# Side-chain substitutions in a minibinder against esterase YqiA

The target is the Helicobacter esterase YqiA: MLLYLHGFRSVGLCYKGSLIASFAPNALTPNLPYVPDLAIELIENLIEKYQKTQKICLVGSSLGGYYATFLAEKYQLKAVLINPVINAYQTLLPAIGKVSVPYNGENFIWTLDLVWSLKKYYVEAINPSLYCVLLQKGDRILDYRVAAQKFKDSKLVIQEGGSHHFDHFLSQKDLLLSWDS

The starting design is a 64-residue minibinder: MIKVIEVGGFKLIYSKKNVALQVPEKYYDEALEYYKKNKDKFPEVVKEYFEKFEKFVKELKKRR

Folding the sequences together gives this model.
């Protein structure tokens, strides 16, 4: 079962999540709260509920990839990471202030305390066998080389061009469906 | 247990330990009024959050 974890200012059923839901009908694509501790609590509840009867593969995009790394290590789950955030504290610090979510018009306040709360989910030493990492060099939000170095011993798929949203994501369908097999 | 409240122009998500309030600025007063009318139903974490949120809204109004 695929469990999709969306990024900052996104929702479960946007670009990648909608494609996942279409080709994997049993996939979960939850809307994650913007508060990191609450997002992790929600995801852990889903993992603990479904792992009793199913194998779970995490699919994390951007900030969702940061969460997926923490949860993959905690629960010893395989994960597919898509243009993942690595240094979330540094990456999300400039976003402090009023934030709007384009997809649904929701608004929240991103604070220094929330940025600080991300630090406890950082994984220093990853288990490389858990991860397949999908990177596009054209990502203008994140430098792909940071994730490539962090996950250098994992399965890396690095494509020329592309974007932060991961262009042509549907081409990765078979990889997503087979990574936990 | 995570609880979700959607009322008009805002959404409150909380557990025993964590609170997320999703509200556009034009609905800040409505969110505060909803909290005040229902204060006794909420755990302490929500009460602490709204005390801070009320101070934030008051400071915002002073600058305008």

The site on the target includes a loop (Pro33, Tyr34, Val35), a helical stretch (Asp37, Leu38, Glu41, Leu42, Asn45) and strand residues (Lys98 and Glu106 through Ile109). It mixes nonpolar surface with charged groups, and the binder meets it mainly with strands and loops. All structures and outcomes here are computed predictions, assessed at the interface rather than measured.

Each variant is built on, and compared with, the best design so far, called the working design.

## 1. A20M

The predicted verdict on A20M is a large loss. Ala20, in the binder's third strand, rests against target Tyr34 and Val35. With methionine there, the binder can no longer be placed reliably on the target. The likely reason is that a space suited to a methyl group cannot take a long side chain. Alanine stays.

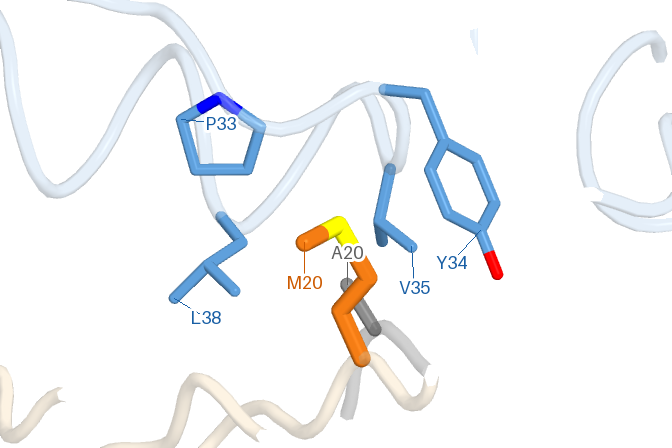
A20M, with the old side chain in gray, the new one in orange, and target Pro33, Tyr34, Val35 and Leu38 in blue. Each close-up shows one of several predicted models, with close polar atoms joined by dashes; only those that persist from model to model count as bonds in the text.

## 2. Q22L

The modelled grip of the Q22L variant on the target tightens. Gln22, also in the binder's third strand, lies against target Tyr34 and hydrogen-bonds to Glu106. Leucine gives up that bond but touches both residues and reaches target Phe108. Nonpolar contact with the aromatic rings appears to be worth more than the hydrogen bond. Q22L enters the working design.

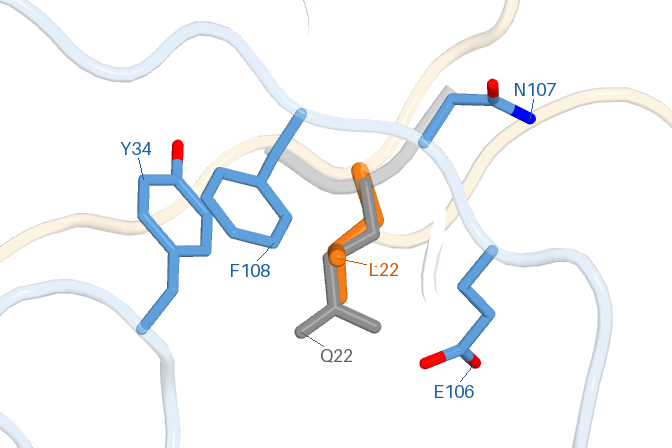
Q22L beside target Tyr34, Glu106, Asn107 and Phe108.

## 3. S15N

Variant S15N is predicted to be affinity-preserving. Either side chain in this binder loop hydrogen-bonds to target Glu41, and asparagine also meets Leu38. However, binder Ile2 and Ile13 lose touch with that leucine, and binder Asn18 trades its bond to Glu41 for contact with target Val35. The gains and losses seem to cancel, and Ser15 is retained.

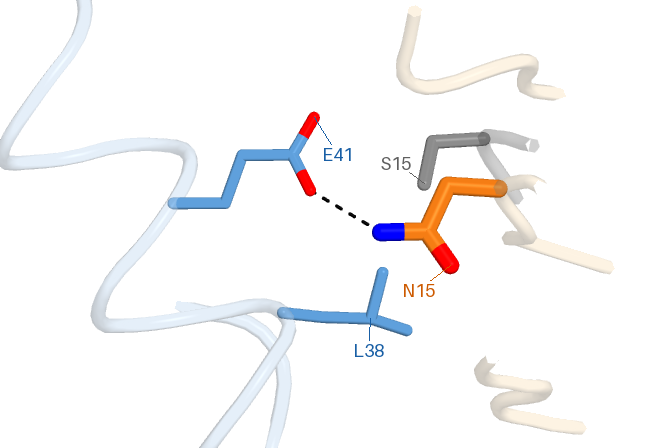
S15N with target Leu38 and Glu41.

## 4. E33K and K47R

For E33K with K47R, the computed verdict is neutral. One substitution reverses a charge in the binder's first helix, and the other conserves a charge in its second. Neither position makes lasting contact with the target before or after, which probably explains the indifference. Neither is carried forward.

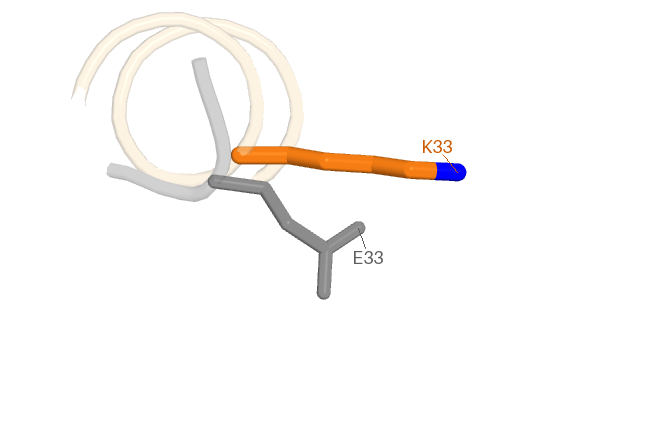
E33K, with no target residue near enough to be drawn.

## 5. K11Q and Y28I

With K11Q and Y28I, the predicted grip loosens sharply. Lys11, in the binder's second strand, forms a salt bridge with target Glu106, while Tyr28, in its first helix, grazes target Lys98 and Ile109. The variant has no dependable bound arrangement. Loss of the charge, the ring or both could be responsible, and the pair is discarded.

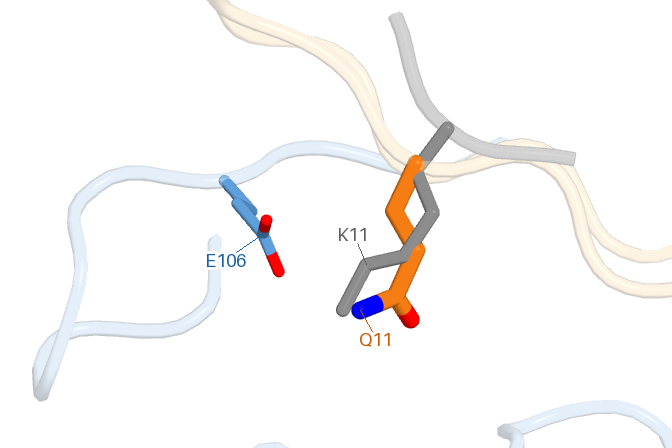
K11Q next to target Glu106.

## 6. Y28V

Variant Y28V is predicted to be strongly affinity-lowering. Valine loses the tyrosine's light touch on target Lys98 and Ile109, and binder Glu6 comes near the like-charged target Glu106. These small shifts hardly explain so large an effect. The ring may support the binder's own fold, and β-branched valine is also a poor helix former. Tyr28 stays.

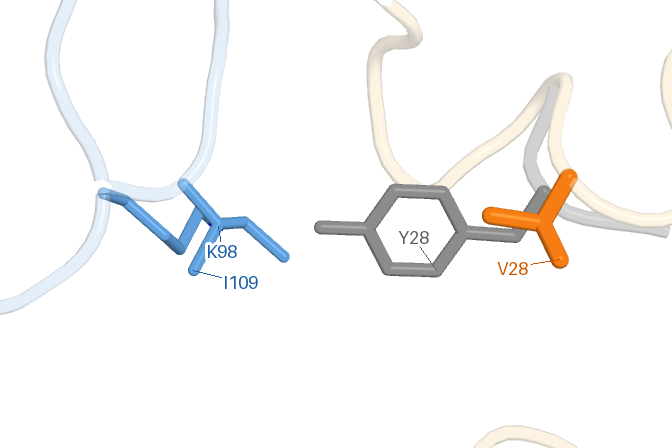
Y28V with target Lys98 and Ile109.

## 7. P24A and Y49F

The computed verdict on P24A with Y49F is a gain. In the loop after the binder's third strand, alanine rests on target Asn107 as proline does. In the second helix, removing the hydroxyl of binder Tyr49 ends a faint contact with target Tyr34. Binder Glu6 also approaches target Glu106.

The contacts do not explain the gain. A more flexible loop or better internal packing might, but neither substitution can be credited alone. Both join the working design.

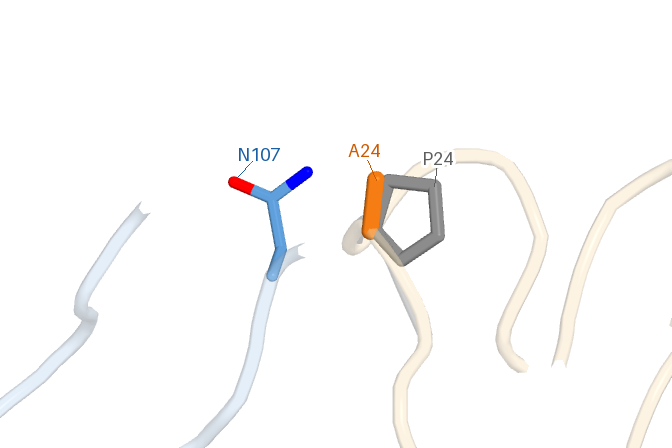
P24A beside target Asn107.

## 8. N18Y and Y28I

The modelled grip of the variant carrying N18Y and Y28I is far looser. Tyrosine at binder loop position 18 keeps contact with target Asp37 and Leu38 but lacks asparagine's hydrogen bond to Glu41. Binder Ile28 has no steady hold on the target. The binder also loses Lys11's salt bridge and Ala24's contact with target Asn107, while its Glu6 leaves target Glu106. Given Y28V, removing Tyr28 may suffice, so the cost of N18Y is uncertain. Neither is kept.

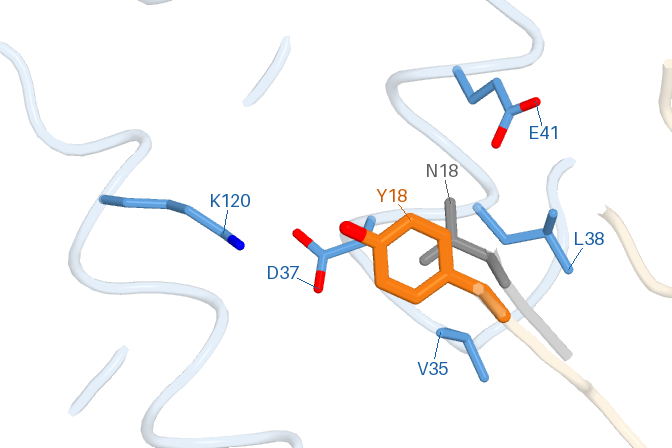
N18Y among target Val35, Asp37, Leu38, Glu41 and Lys120.

## 9. L21F and F56W

The variant combining L21F and F56W is expected to lower affinity greatly. Binder position 21, in the third strand, keeps its backbone hydrogen bond to target Tyr34, and position 56, in the second helix, still meets target Ile109. Only binder Ala24's contact with target Asn107 disappears, which explains little. One or both larger side chains may crowd the binder's interior. Leu21 and Phe56 remain.

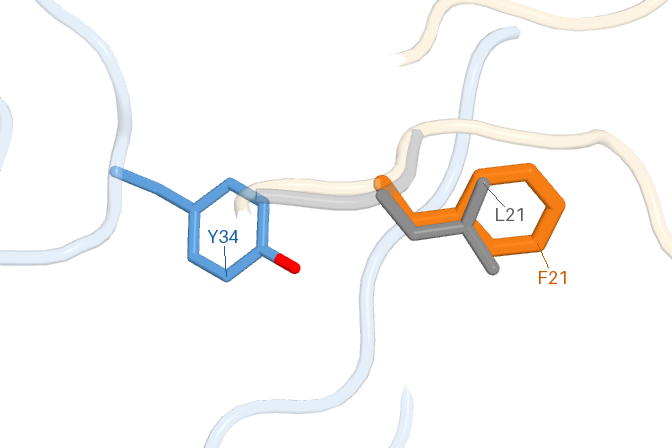
L21F near target Tyr34.

## 10. L22E

For L22E, the predicted verdict is a heavy loss. Binder Leu22 nestles against target Tyr34, Glu106 and Phe108, whereas glutamate yields no trustworthy model of the complex. A carboxylate here would probably pay both for shedding water beside the rings and for approaching Glu106. Leucine is retained.

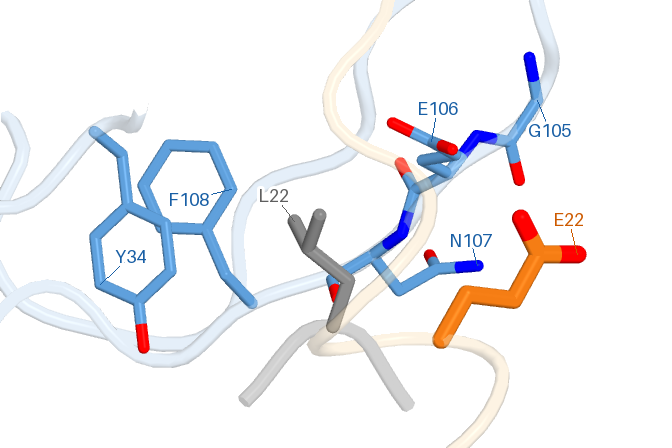
L22E, laid onto the working design's pose, with target Tyr34, Gly105, Glu106, Asn107 and Phe108.

## 11. N18F and F56E

With N18F and F56E, the computed grip slackens greatly. Binder Asn18 touches target Asp37 and Leu38 and bonds to Glu41, while binder Phe56 leans on target Ile109. The variant's placement is too uncertain to assign new contacts. Phenylalanine cannot supply asparagine's hydrogen bond, and glutamate is a poor partner for isoleucine, so either could contribute. Both are dropped.

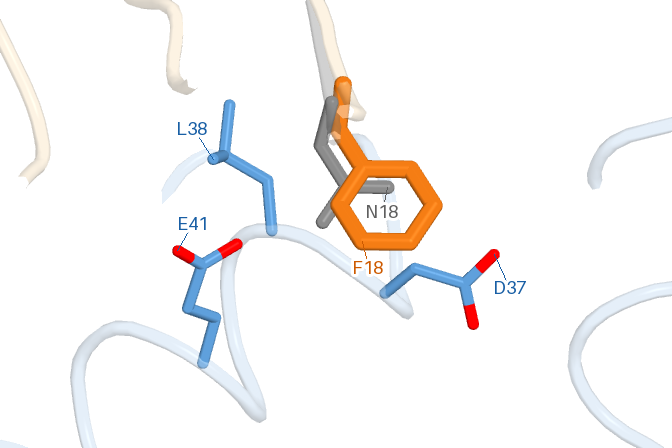
N18F with target Asp37, Leu38 and Glu41.

## 12. I2V and E25L

Together, I2V and E25L are predicted to be strongly affinity-lowering. Ile2, near the binder's N-terminus, lies across target Leu38, Glu41 and Leu42, but the shorter valine only brushes Leu38 and Glu41. Binder loop residue Glu25 forms a salt bridge with target Lys98, which leucine merely skims. Binder Ala24 also parts from target Asn107. Lost packing and lost charge pairing are both plausible causes, and the working design is unchanged.

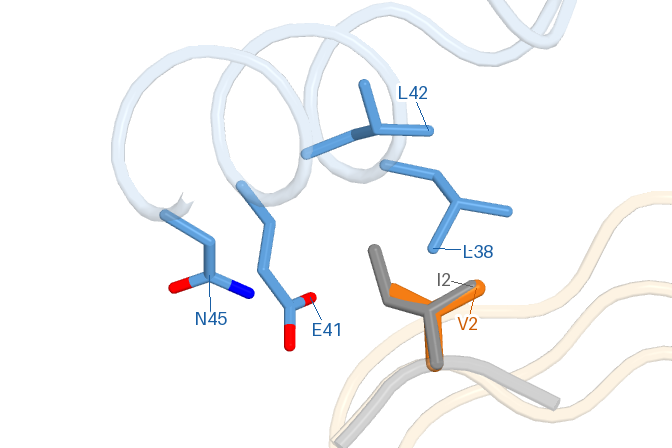
I2V facing target Leu38, Glu41, Leu42 and Asn45.

## 13. K11N and L22H

The modelled verdict on K11N with L22H is a loss. Binder Asn11 reduces the salt bridge with target Glu106 to a glancing touch. Binder His22 meets target Pro33 and Tyr34, giving up leucine's contacts with Glu106 and Phe108. Elsewhere in the binder, Asn18 gains target Val35, but Ile13 loses target Leu38 and Ser15 its bond to target Glu41. Either substitution may weaken the hold around Glu106, and neither is adopted.

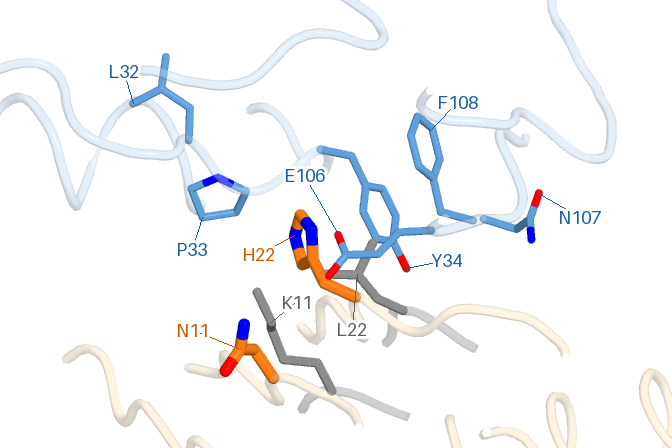
L22H and K11N with target Leu32 to Tyr34 and Glu106 to Phe108.

## 14. L22Q

The predicted grip of the L22Q variant loosens markedly. The restored glutamine does not recover its original hydrogen bond, and only grazes target Leu32, Pro33 and Glu106. Leucine's packing against target Tyr34 and Phe108 is gone, as are binder Lys11's salt bridge and binder Ile13's contact with target Leu38. This reversal supports the inference that a nonpolar residue here helps seat the wider interface. Leu22 stays.

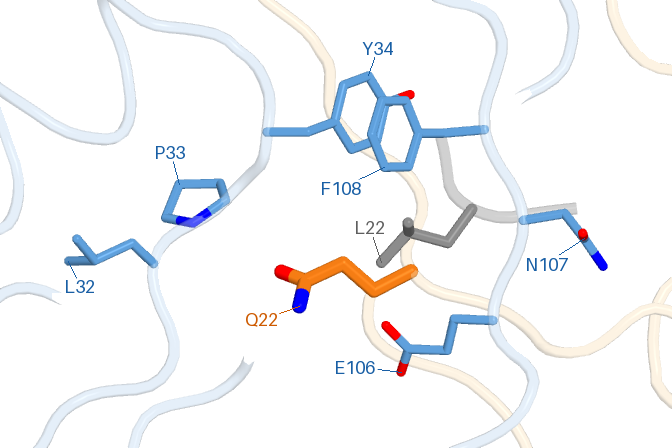
L22Q among target Leu32, Pro33, Tyr34, Glu106, Asn107 and Phe108.

## 15. I2Y

Variant I2Y is computed to be severely affinity-lowering. Tyrosine keeps isoleucine's contacts with target Leu38 and Leu42, but not Glu41. Binder Ile13 loses target Leu38, and binder Asn18 loses its bond to target Glu41. The bulky ring may displace its neighbors from the target helix. Ile2 is retained.

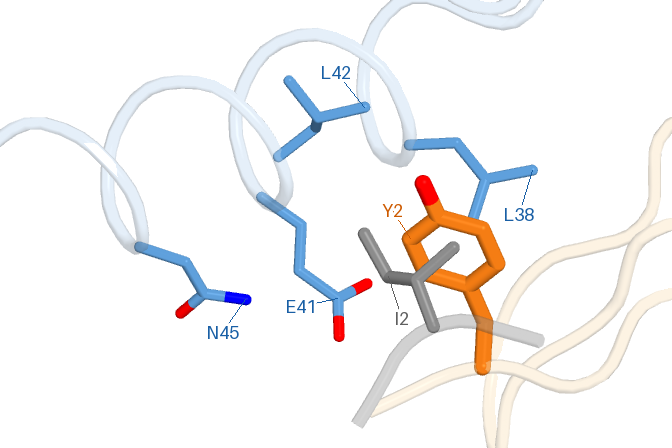
I2Y with target Leu38, Glu41, Leu42 and Asn45.

## The final design and what the target wants

The best design carries Q22L, P24A and Y49F. Its interface is modelled with confidence, and its predicted binding is far better than that of the starting design.

Final sequence: MIKVIEVGGFKLIYSKKNVALLVAEKYYDEALEYYKKNKDKFPEVVKEFFEKFEKFVKELKKRR

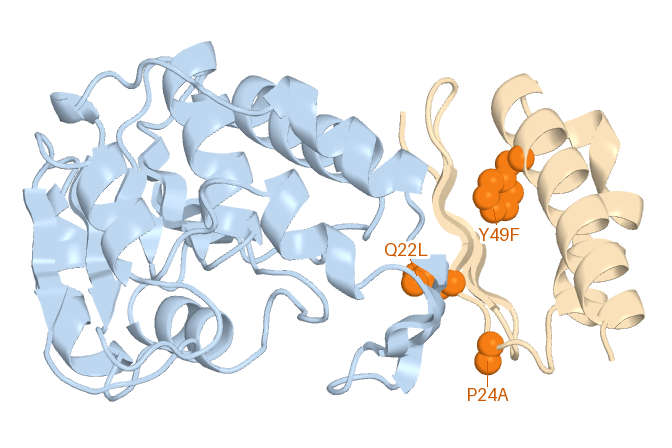
The final complex, with the target in pale blue, the binder in pale orange, and side chains that differ from the start as orange spheres.

The predictions favor a binder whose third strand fits closely against target Tyr34. Binder position 20 suits a small residue such as alanine, while position 22 suits a nonpolar leucine reaching target Tyr34 and Phe108. Backbone hydrogen bonds from binder Leu21 and Val23 to target Tyr34 and Asn107, respectively, align this segment.

Against the target helix, the favored design has aliphatic Ile2 and Ile13 on target Leu38, and small hydrogen-bonding residues at 15 and 18 for target Glu41. At the target strands, it pairs binder Lys11 with target Glu106, binder Glu25 with target Lys98, and binder Phe56 with target Ile109. The evidence for these pairings, and for binder Asn18, Ala24 and Phe49, comes only from double substitutions.

The predictions disfavor extra bulk at binder positions 2 and 20, polar or acidic residues at 22, and enlarging 21 and 56 together. They also favor keeping binder Tyr28, a reminder that a residue can matter even when it scarcely touches the target.